Side-chain swaps in a minibinder against a YdhG-like protein

The site on this YdhG-like domain-containing protein, from an Actinomycetes bacterium, mixes aromatic and aliphatic side chains with charged, mostly basic ones, spread over helix, strand and loop. A binder has to cover the nonpolar surface while accommodating the polar groups around it.

Target sequence: MDEISQYHKNYPAQQAKVMKKLREELDKALGQEHSRLWHGAPVWFVEENPVAGYSVNARGVCLLFWNGKAFKDASLHPVGKFFAAELRYTDVSEIQITKLRGLIRQAKTKVWDSAGHIRKARASSK

Starting minibinder, 66 residues: MDLTDEERDRIDREIEEEAAEVARESDNPEFIQAVADVAKGTAHAMGLPNGPREMFREILERFRRE

A model of the two together, with the target as the first chain:
Amino acid sequence: MDEISQYHKNYPAQQAKVMKKLREELDKALGQEHSRLWHGAPVWFVEENPVAGYSVNARGVCLLFWNGKAFKDASLHPVGKFFAAELRYTDVSEIQITKLRGLIRQAKTKVWDSAGHIRKARASSK
Amino acid sequence: MDLTDEERDRIDREIEEEAAEVARESDNPEFIQAVADVAKGTAHAMGLPNGPREMFREILERFRRE
């Protein structure tokens, strides 16, 4: 059993069903080989940058997009002071598949290149 | 985990303090600040209230070896 499947098993079946569906859609668009448990939660990467991941917390099953503010979608809730925004689910029936796929497509193409930001700053001095 | 405003402020303060310590001995303060920015963004996004100094150091060391 991989570490993401093990993560799902730590939660009630209702939440695990949401996560299984999210994983299926993220794997299709971003590739399972670009996912891992990262800082205790399932995360998908484009190259070196995290772009999407999910976790369970007081708000429900939360699907976070690292650059989600750039997607200009009213259903996304800003997280923190930077660019991240999330969808929140309490049951698998709440997943709007067409909307979800569109947002994941934006996550794949509208990447906040944090690694590039660091490299540019490093290069500008020396 | 959902962060309170106080937790976000503490995370930012701890990372900025660690970054300032490193920058005192560095000839590249812009690089150090960029690492701090990314560490703060990651901690806020993932709701990680513990270990912000360690996160900063982990990212810093990764890019120093390049």
């Amino acid at each position: 059993m991989d570490e993401i499947s093990q993560y799902h098993k730590n939660y009630p079946a209702q939440q695990a069903k949401v996560m299984k569906k999210l994983r299926e859609e993220l794997d299709k668009a971003l590739g399972q080989e670009h996912s891992r448990l990262w800082h205790g939660a399932p995360v998908w990467f484009v190259e070196e940058n995290p772009v999407a991941g999910y976790s369970v917390n007081a708000r429900g099953v939360c699907l976070l997009f690292w650059n989600g503010k750039a997607f200009k979608d009213a259903s996304l809730h800003p997280v923190g002071k930077f660019f991240a925004a999330e969808l929140r689910y309490t049951d698998v029936s709440e997943i709007q598949i067409t909307k979800l796929r569109g947002l994941i497509r934006q996550a794949k193409t509208k990447v906040w290149d944090s690694a590039g930001h660091i490299r540019k700053a490093r290069a500008s001095s020396k | 985990m959902d962060l309170t405003d106080e937790e976000r402020d503490r995370i930012d303060r701890e990372i900025e303090e660690e970054a300032a310590e490193v920058a005192r001995e560095s000839d590249n303060p812009e690089f150090i600040q960029a690492v701090a920015d990314v560490a703060k963004g990651t901690a806020h996004a993932m709701g990680l209230p513990n270990g912000p100094r360690e996160m900063f150091r982990e990212i810093l060391e990764r890019f120093r070896r390049e």

All structures and effects on binding are computed, not measured. Each candidate carries one swap and is compared with the parent, the best design up to that point.

The first candidate, F31I, is classed as strongly reducing predicted affinity. In the parent, Phe31 of binder helix 2 rests against target Ile118 and Arg122. The isoleucine variant cannot be placed reliably on the target, so a need for the broad aromatic ring is only an inference.

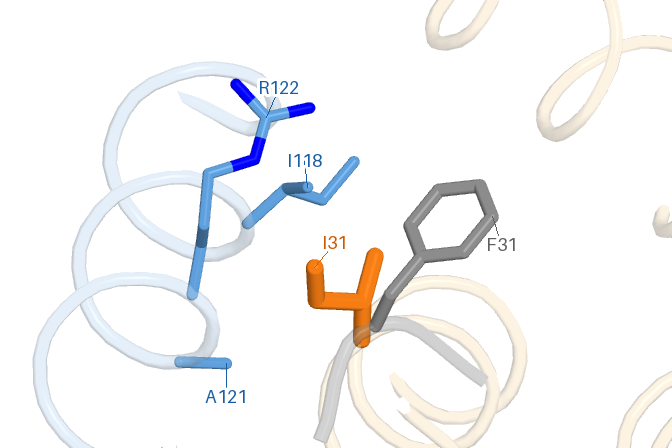
F31I near target Ile118, Ala121 and Arg122, with the old side chain gray, the new one orange and target residues blue. These views use one predicted model apiece and draw its polar contacts as dashes; the description keeps to bonds found in a majority of the models.

The E66W variant looks, in the prediction, like a far worse binder than the parent. The binder's terminal Glu66 forms salt bridges with target Arg119 and Arg122, although it also lies near the like-charged target Glu48. Tryptophan lies against both arginines, but this packing apparently cannot replace the charge pairing.

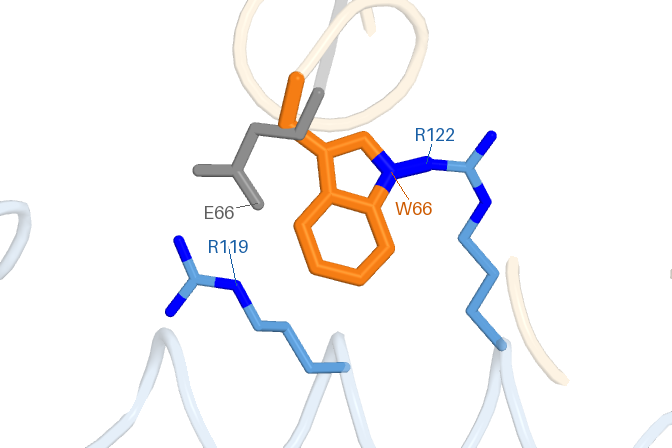
E66W beside target Arg119 and Arg122, with the old binder laid onto the new pose.

Should G41Q be adopted, the target is expected to be held much more tightly. Gly41, in binder helix 2, has no lasting contact, whereas glutamine reaches target Phe82 and hydrogen-bonds to target Trp112. It probably fills unused space while giving the indole a polar partner. This candidate becomes the parent.

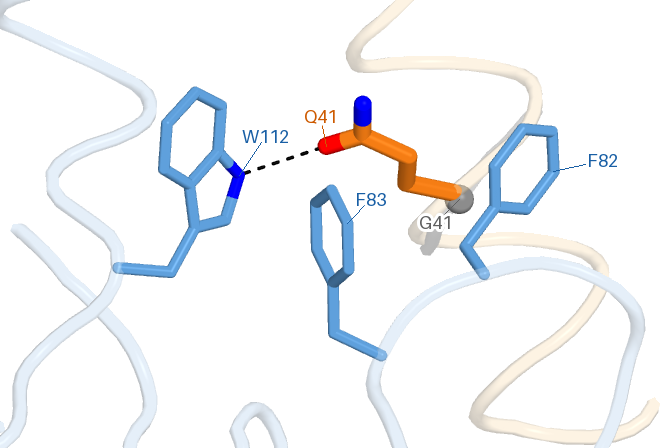
G41Q with target Phe82, Phe83 and Trp112.

The L48I variant, set against the new parent, is a weaker predicted binder. Leu48, in a binder loop, leans on target His39, and isoleucine keeps no consistent contact. Moving the branch toward the backbone may put the histidine out of reach. A new contact between binder Met1 and target Leu64 does not compensate.

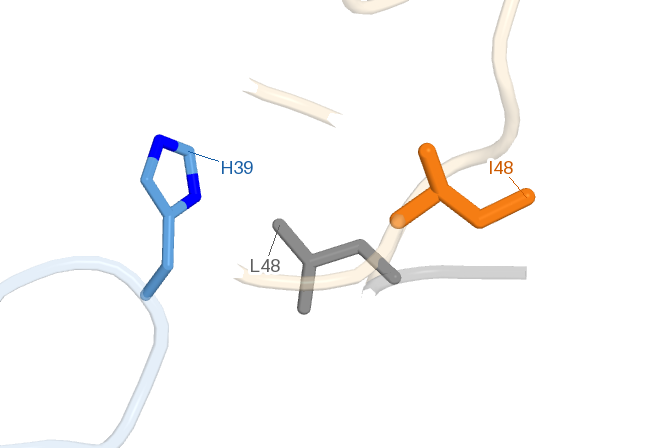
L48I with target His39.

The Q41N swap greatly hurts modelled binding. Asparagine, one methylene shorter, still meets target Phe82 and Trp112 but loses the hydrogen bond to the latter, suggesting that the amide needs glutamine's reach. Target Lys81 also loses its salt bridge to binder Asp9 and its backbone hydrogen bond to binder His44.

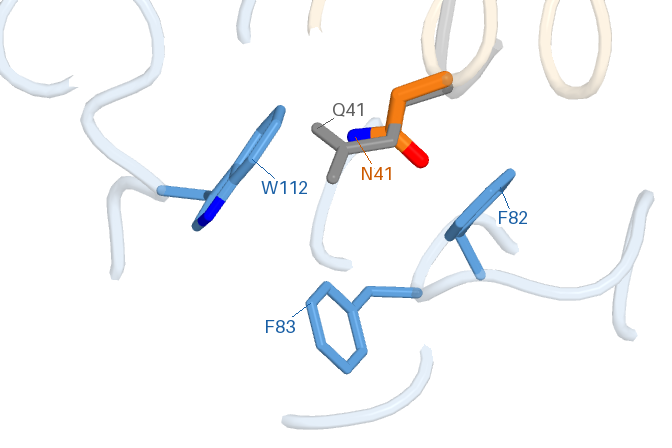
Q41N with target Phe82, Phe83 and Trp112.

F63L is classed as a large loss of predicted affinity. Phe63, in binder helix 3, sits against target Ala115, Ile118 and Arg119, and its backbone hydrogen-bonds to target Arg122. Leucine keeps all but the Arg119 contact, so the ring likely covers this target helix more fully. Elsewhere, binder Asp9 and His44 lose their bonds to target Lys81.

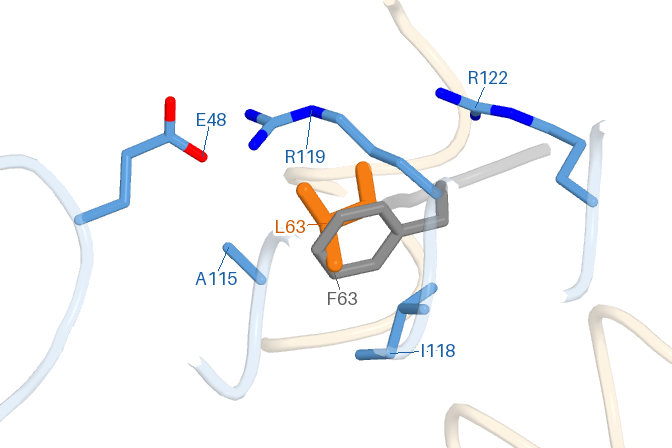
F63L among target Ala115, Ile118, Arg119 and Arg122.

As modelled, F31G looks like a much poorer binder than the parent. Where the binder's phenylalanine covers target Ile118 and Arg122, glycine only grazes Ile118. The binder shifts, and its Ala34 also leaves Ile118. Together with F31I, this suggests that the ring helps to seat helix 2.

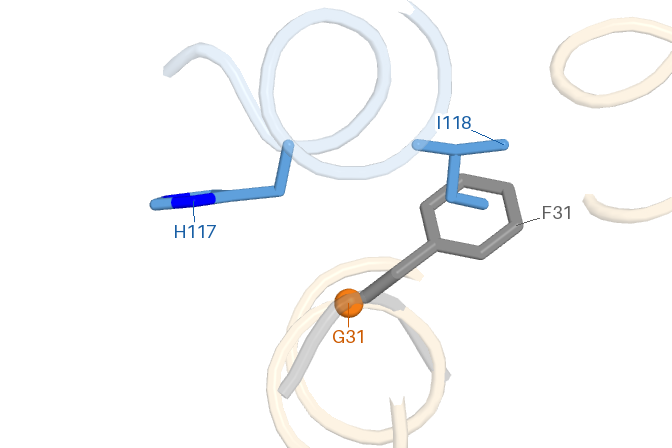
F31G near target His117 and Ile118, with the old binder superimposed on the new pose.

Should Q41Y be adopted, the target is predicted to be held more weakly. Tyrosine contacts target Trp66, Phe82, Phe83 and Trp112 and hydrogen-bonds to the Trp66 backbone. Like asparagine, however, it lacks glutamine's hydrogen bond to Trp112, and binder His44 loses its bond to target Lys81. Polar fit seems to matter more here than broader packing.

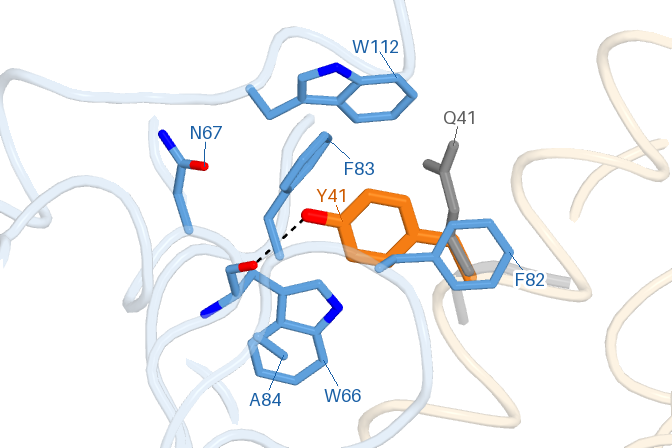
Q41Y among target Trp66, Phe82, Phe83 and Trp112.

Set against the parent, E30W is computed to be a weaker binder. Glu30, early in binder helix 2, hydrogen-bonds to target Ser124. Tryptophan merely brushes target Ala121 and Ser125, apparently giving up a defined polar contact for little burial. The salt bridge from binder Asp9 to target Lys81 also disappears.

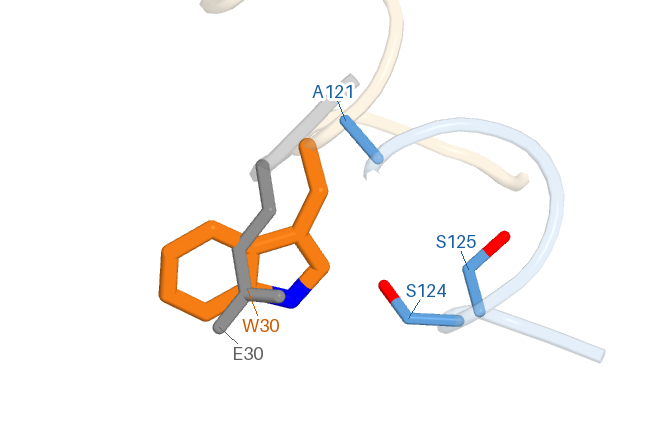
E30W with target Ala121, Ser124 and Ser125.

The H44K swap severely hurts predicted binding. His44, in binder helix 2, fits against the target loop of Gly80, Lys81 and Phe82 and hydrogen-bonds to the Lys81 backbone. Lysine finds no stable contact, perhaps because it lacks the flat ring and brings positive charge toward Lys81. Binder Lys40 also leaves Phe82, and binder Gln41 loses its hydrogen bond.

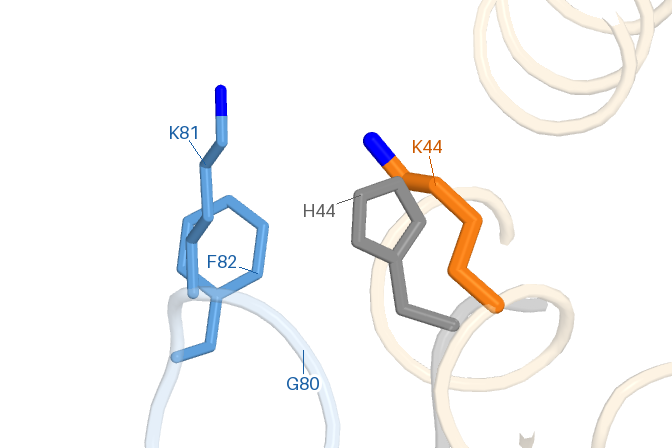
H44K with target Gly80, Lys81 and Phe82.

The prediction classes T42L as affinity-reducing. Threonine and leucine at this position in binder helix 2 both contact target Trp38, so the local contact does not explain the result. The added bulk may disturb its neighbours, since binder Gln41 loses its bond to target Trp112 and binder His44 leaves target Gly80.

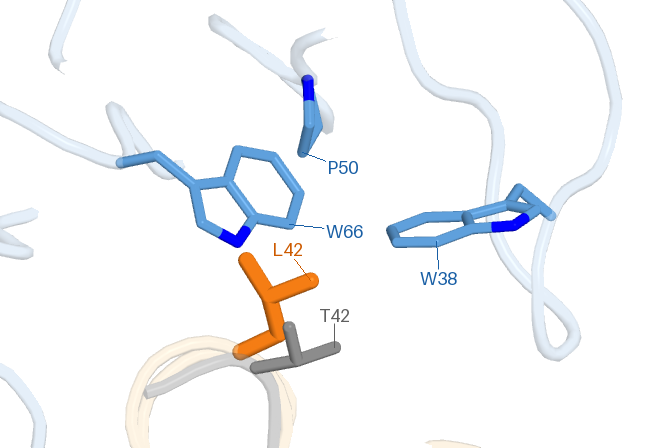
T42L with target Trp38, Pro50 and Trp66.

The D2T variant looks like a far worse binder than the parent in the model. Asp2, in the binder's opening loop, only skims target Arg59 in this parent, while threonine hydrogen-bonds to it. Binder Asn28 loses a hydrogen bond to target Ser125. Removing negative charge near an arginine may matter, but the contacts do not explain so large a drop.

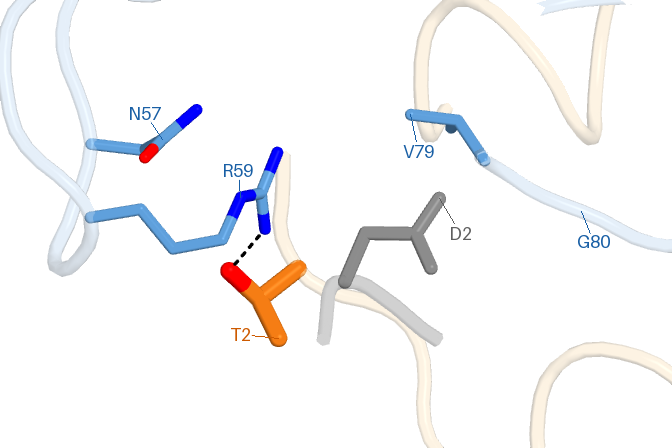
D2T near target Asn57, Arg59, Val79 and Gly80.

With M46F adopted, the expected hold on the target would be much weaker. Met46, in binder helix 2, lies against target Trp38, His39 and Trp66. Phenylalanine keeps Trp66 but trades the others for target Ala41 and Val43, while binder Gln41 and His44 lose their hydrogen bonds. A flexible chain probably fits among these aromatics better than a rigid ring.

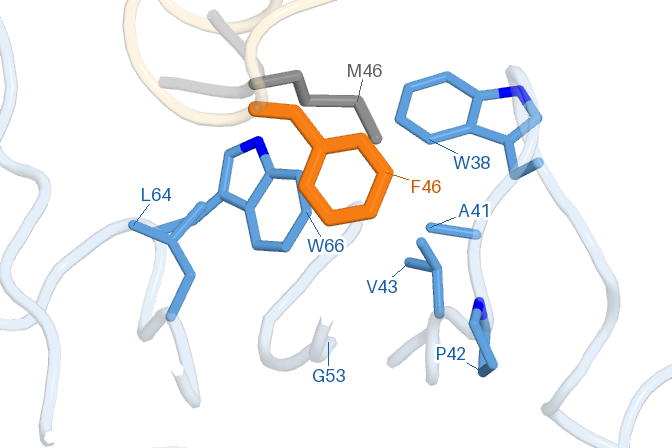
M46F among target Trp38, Ala41, Val43 and Trp66.

The G47Q variant, set against the parent, is a stronger predicted binder. Gly47, in the loop after binder helix 2, has no persistent contact, and glutamine touches target Arg59 and Val79 only lightly. Binder Asn28 loses its hydrogen bond to target Ser125, and the contacts offer no clear reason for the gain. The swap joins G41Q in the parent.

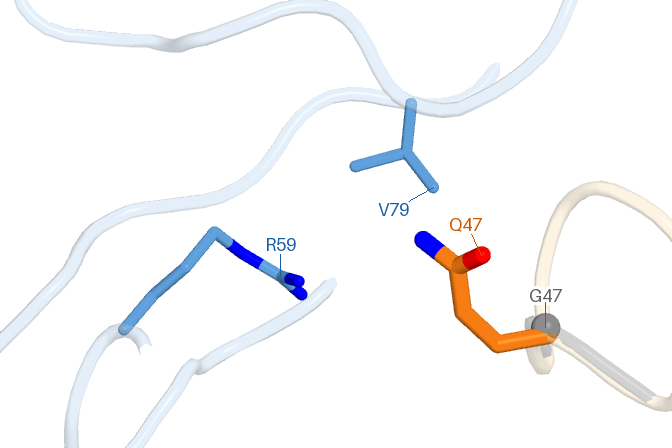
G47Q with target Arg59 and Val79.

The A45F swap sharply hurts computed binding. Ala45, in binder helix 2, sits against target Trp66, and phenylalanine additionally reaches target Gly53, Tyr54, Ser55 and Leu64. Yet binder Gln41 trades its bond to target Trp112 for one to the target Phe83 backbone, and binder His44 loses its bond to target Lys81. The ring seems to gain room by displacing its neighbours.

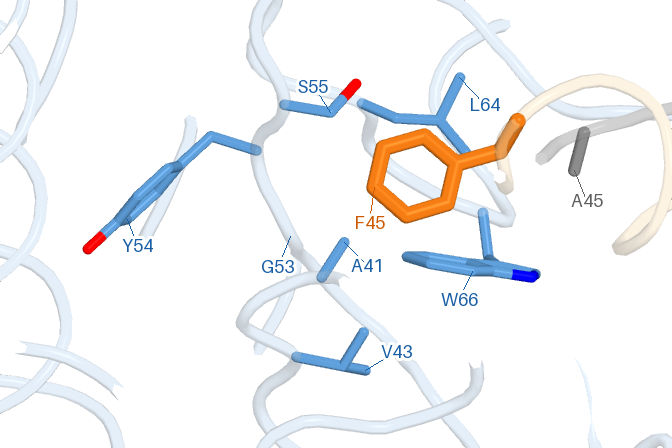
A45F among target Gly53, Tyr54, Ser55, Leu64 and Trp66.

K40A is classed as lowering predicted affinity. Lysine and alanine at this position in binder helix 2 both contact target Phe82, so the cause may be indirect. Binder Asp2 loses a salt bridge to target Arg59, and binder Asn28 and His44 lose hydrogen bonds to the target backbone. Lys40 is retained.

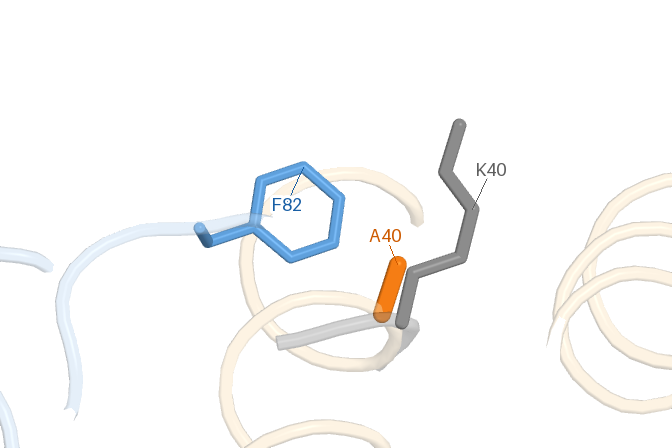
K40A with target Phe82.

The best design overall carries G41Q and G47Q. It is predicted to bind far better than the starting design, and its interface is modelled with confidence.

Final sequence: MDLTDEERDRIDREIEEEAAEVARESDNPEFIQAVADVAKQTAHAMQLPNGPREMFREILERFRRE

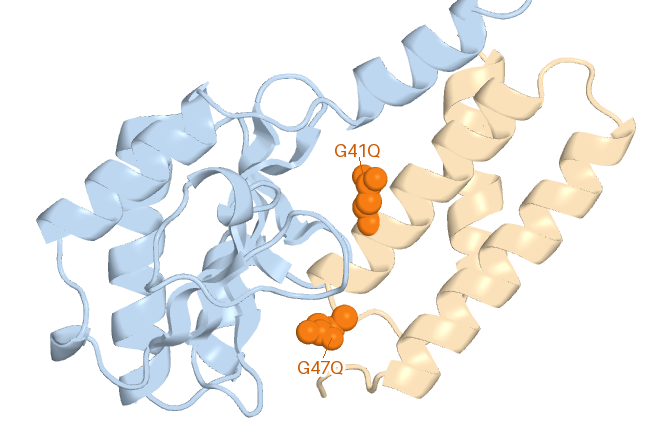
The final complex, with the target pale blue, the binder pale orange and the side chains of binder Gln41 and Gln47 as orange spheres.

Against this target, the predictions favor a binder that covers the helix around target Ile118 with phenylalanines at binder positions 31 and 63. Along binder helix 2, they favor glutamine at 41 to reach target Trp112, histidine at 44 against the target's Gly80 to Phe82 loop, and compact Thr42 and Ala45 with flexible Met46 over target Trp38 and Trp66. Around this core, they prefer acidic side chains at binder positions 2 and 66 near target arginines, along with binder Glu30, Lys40, Gln47 and Leu48.

The predictions disfavor shrinking the phenylalanines, trading the contacting glutamates for tryptophan, and adding bulk at binder positions 42, 45 or 46. Extra packing tends not to pay when the hydrogen bonds from binder Gln41 and His44 to target Trp112 and Lys81 are lost with it.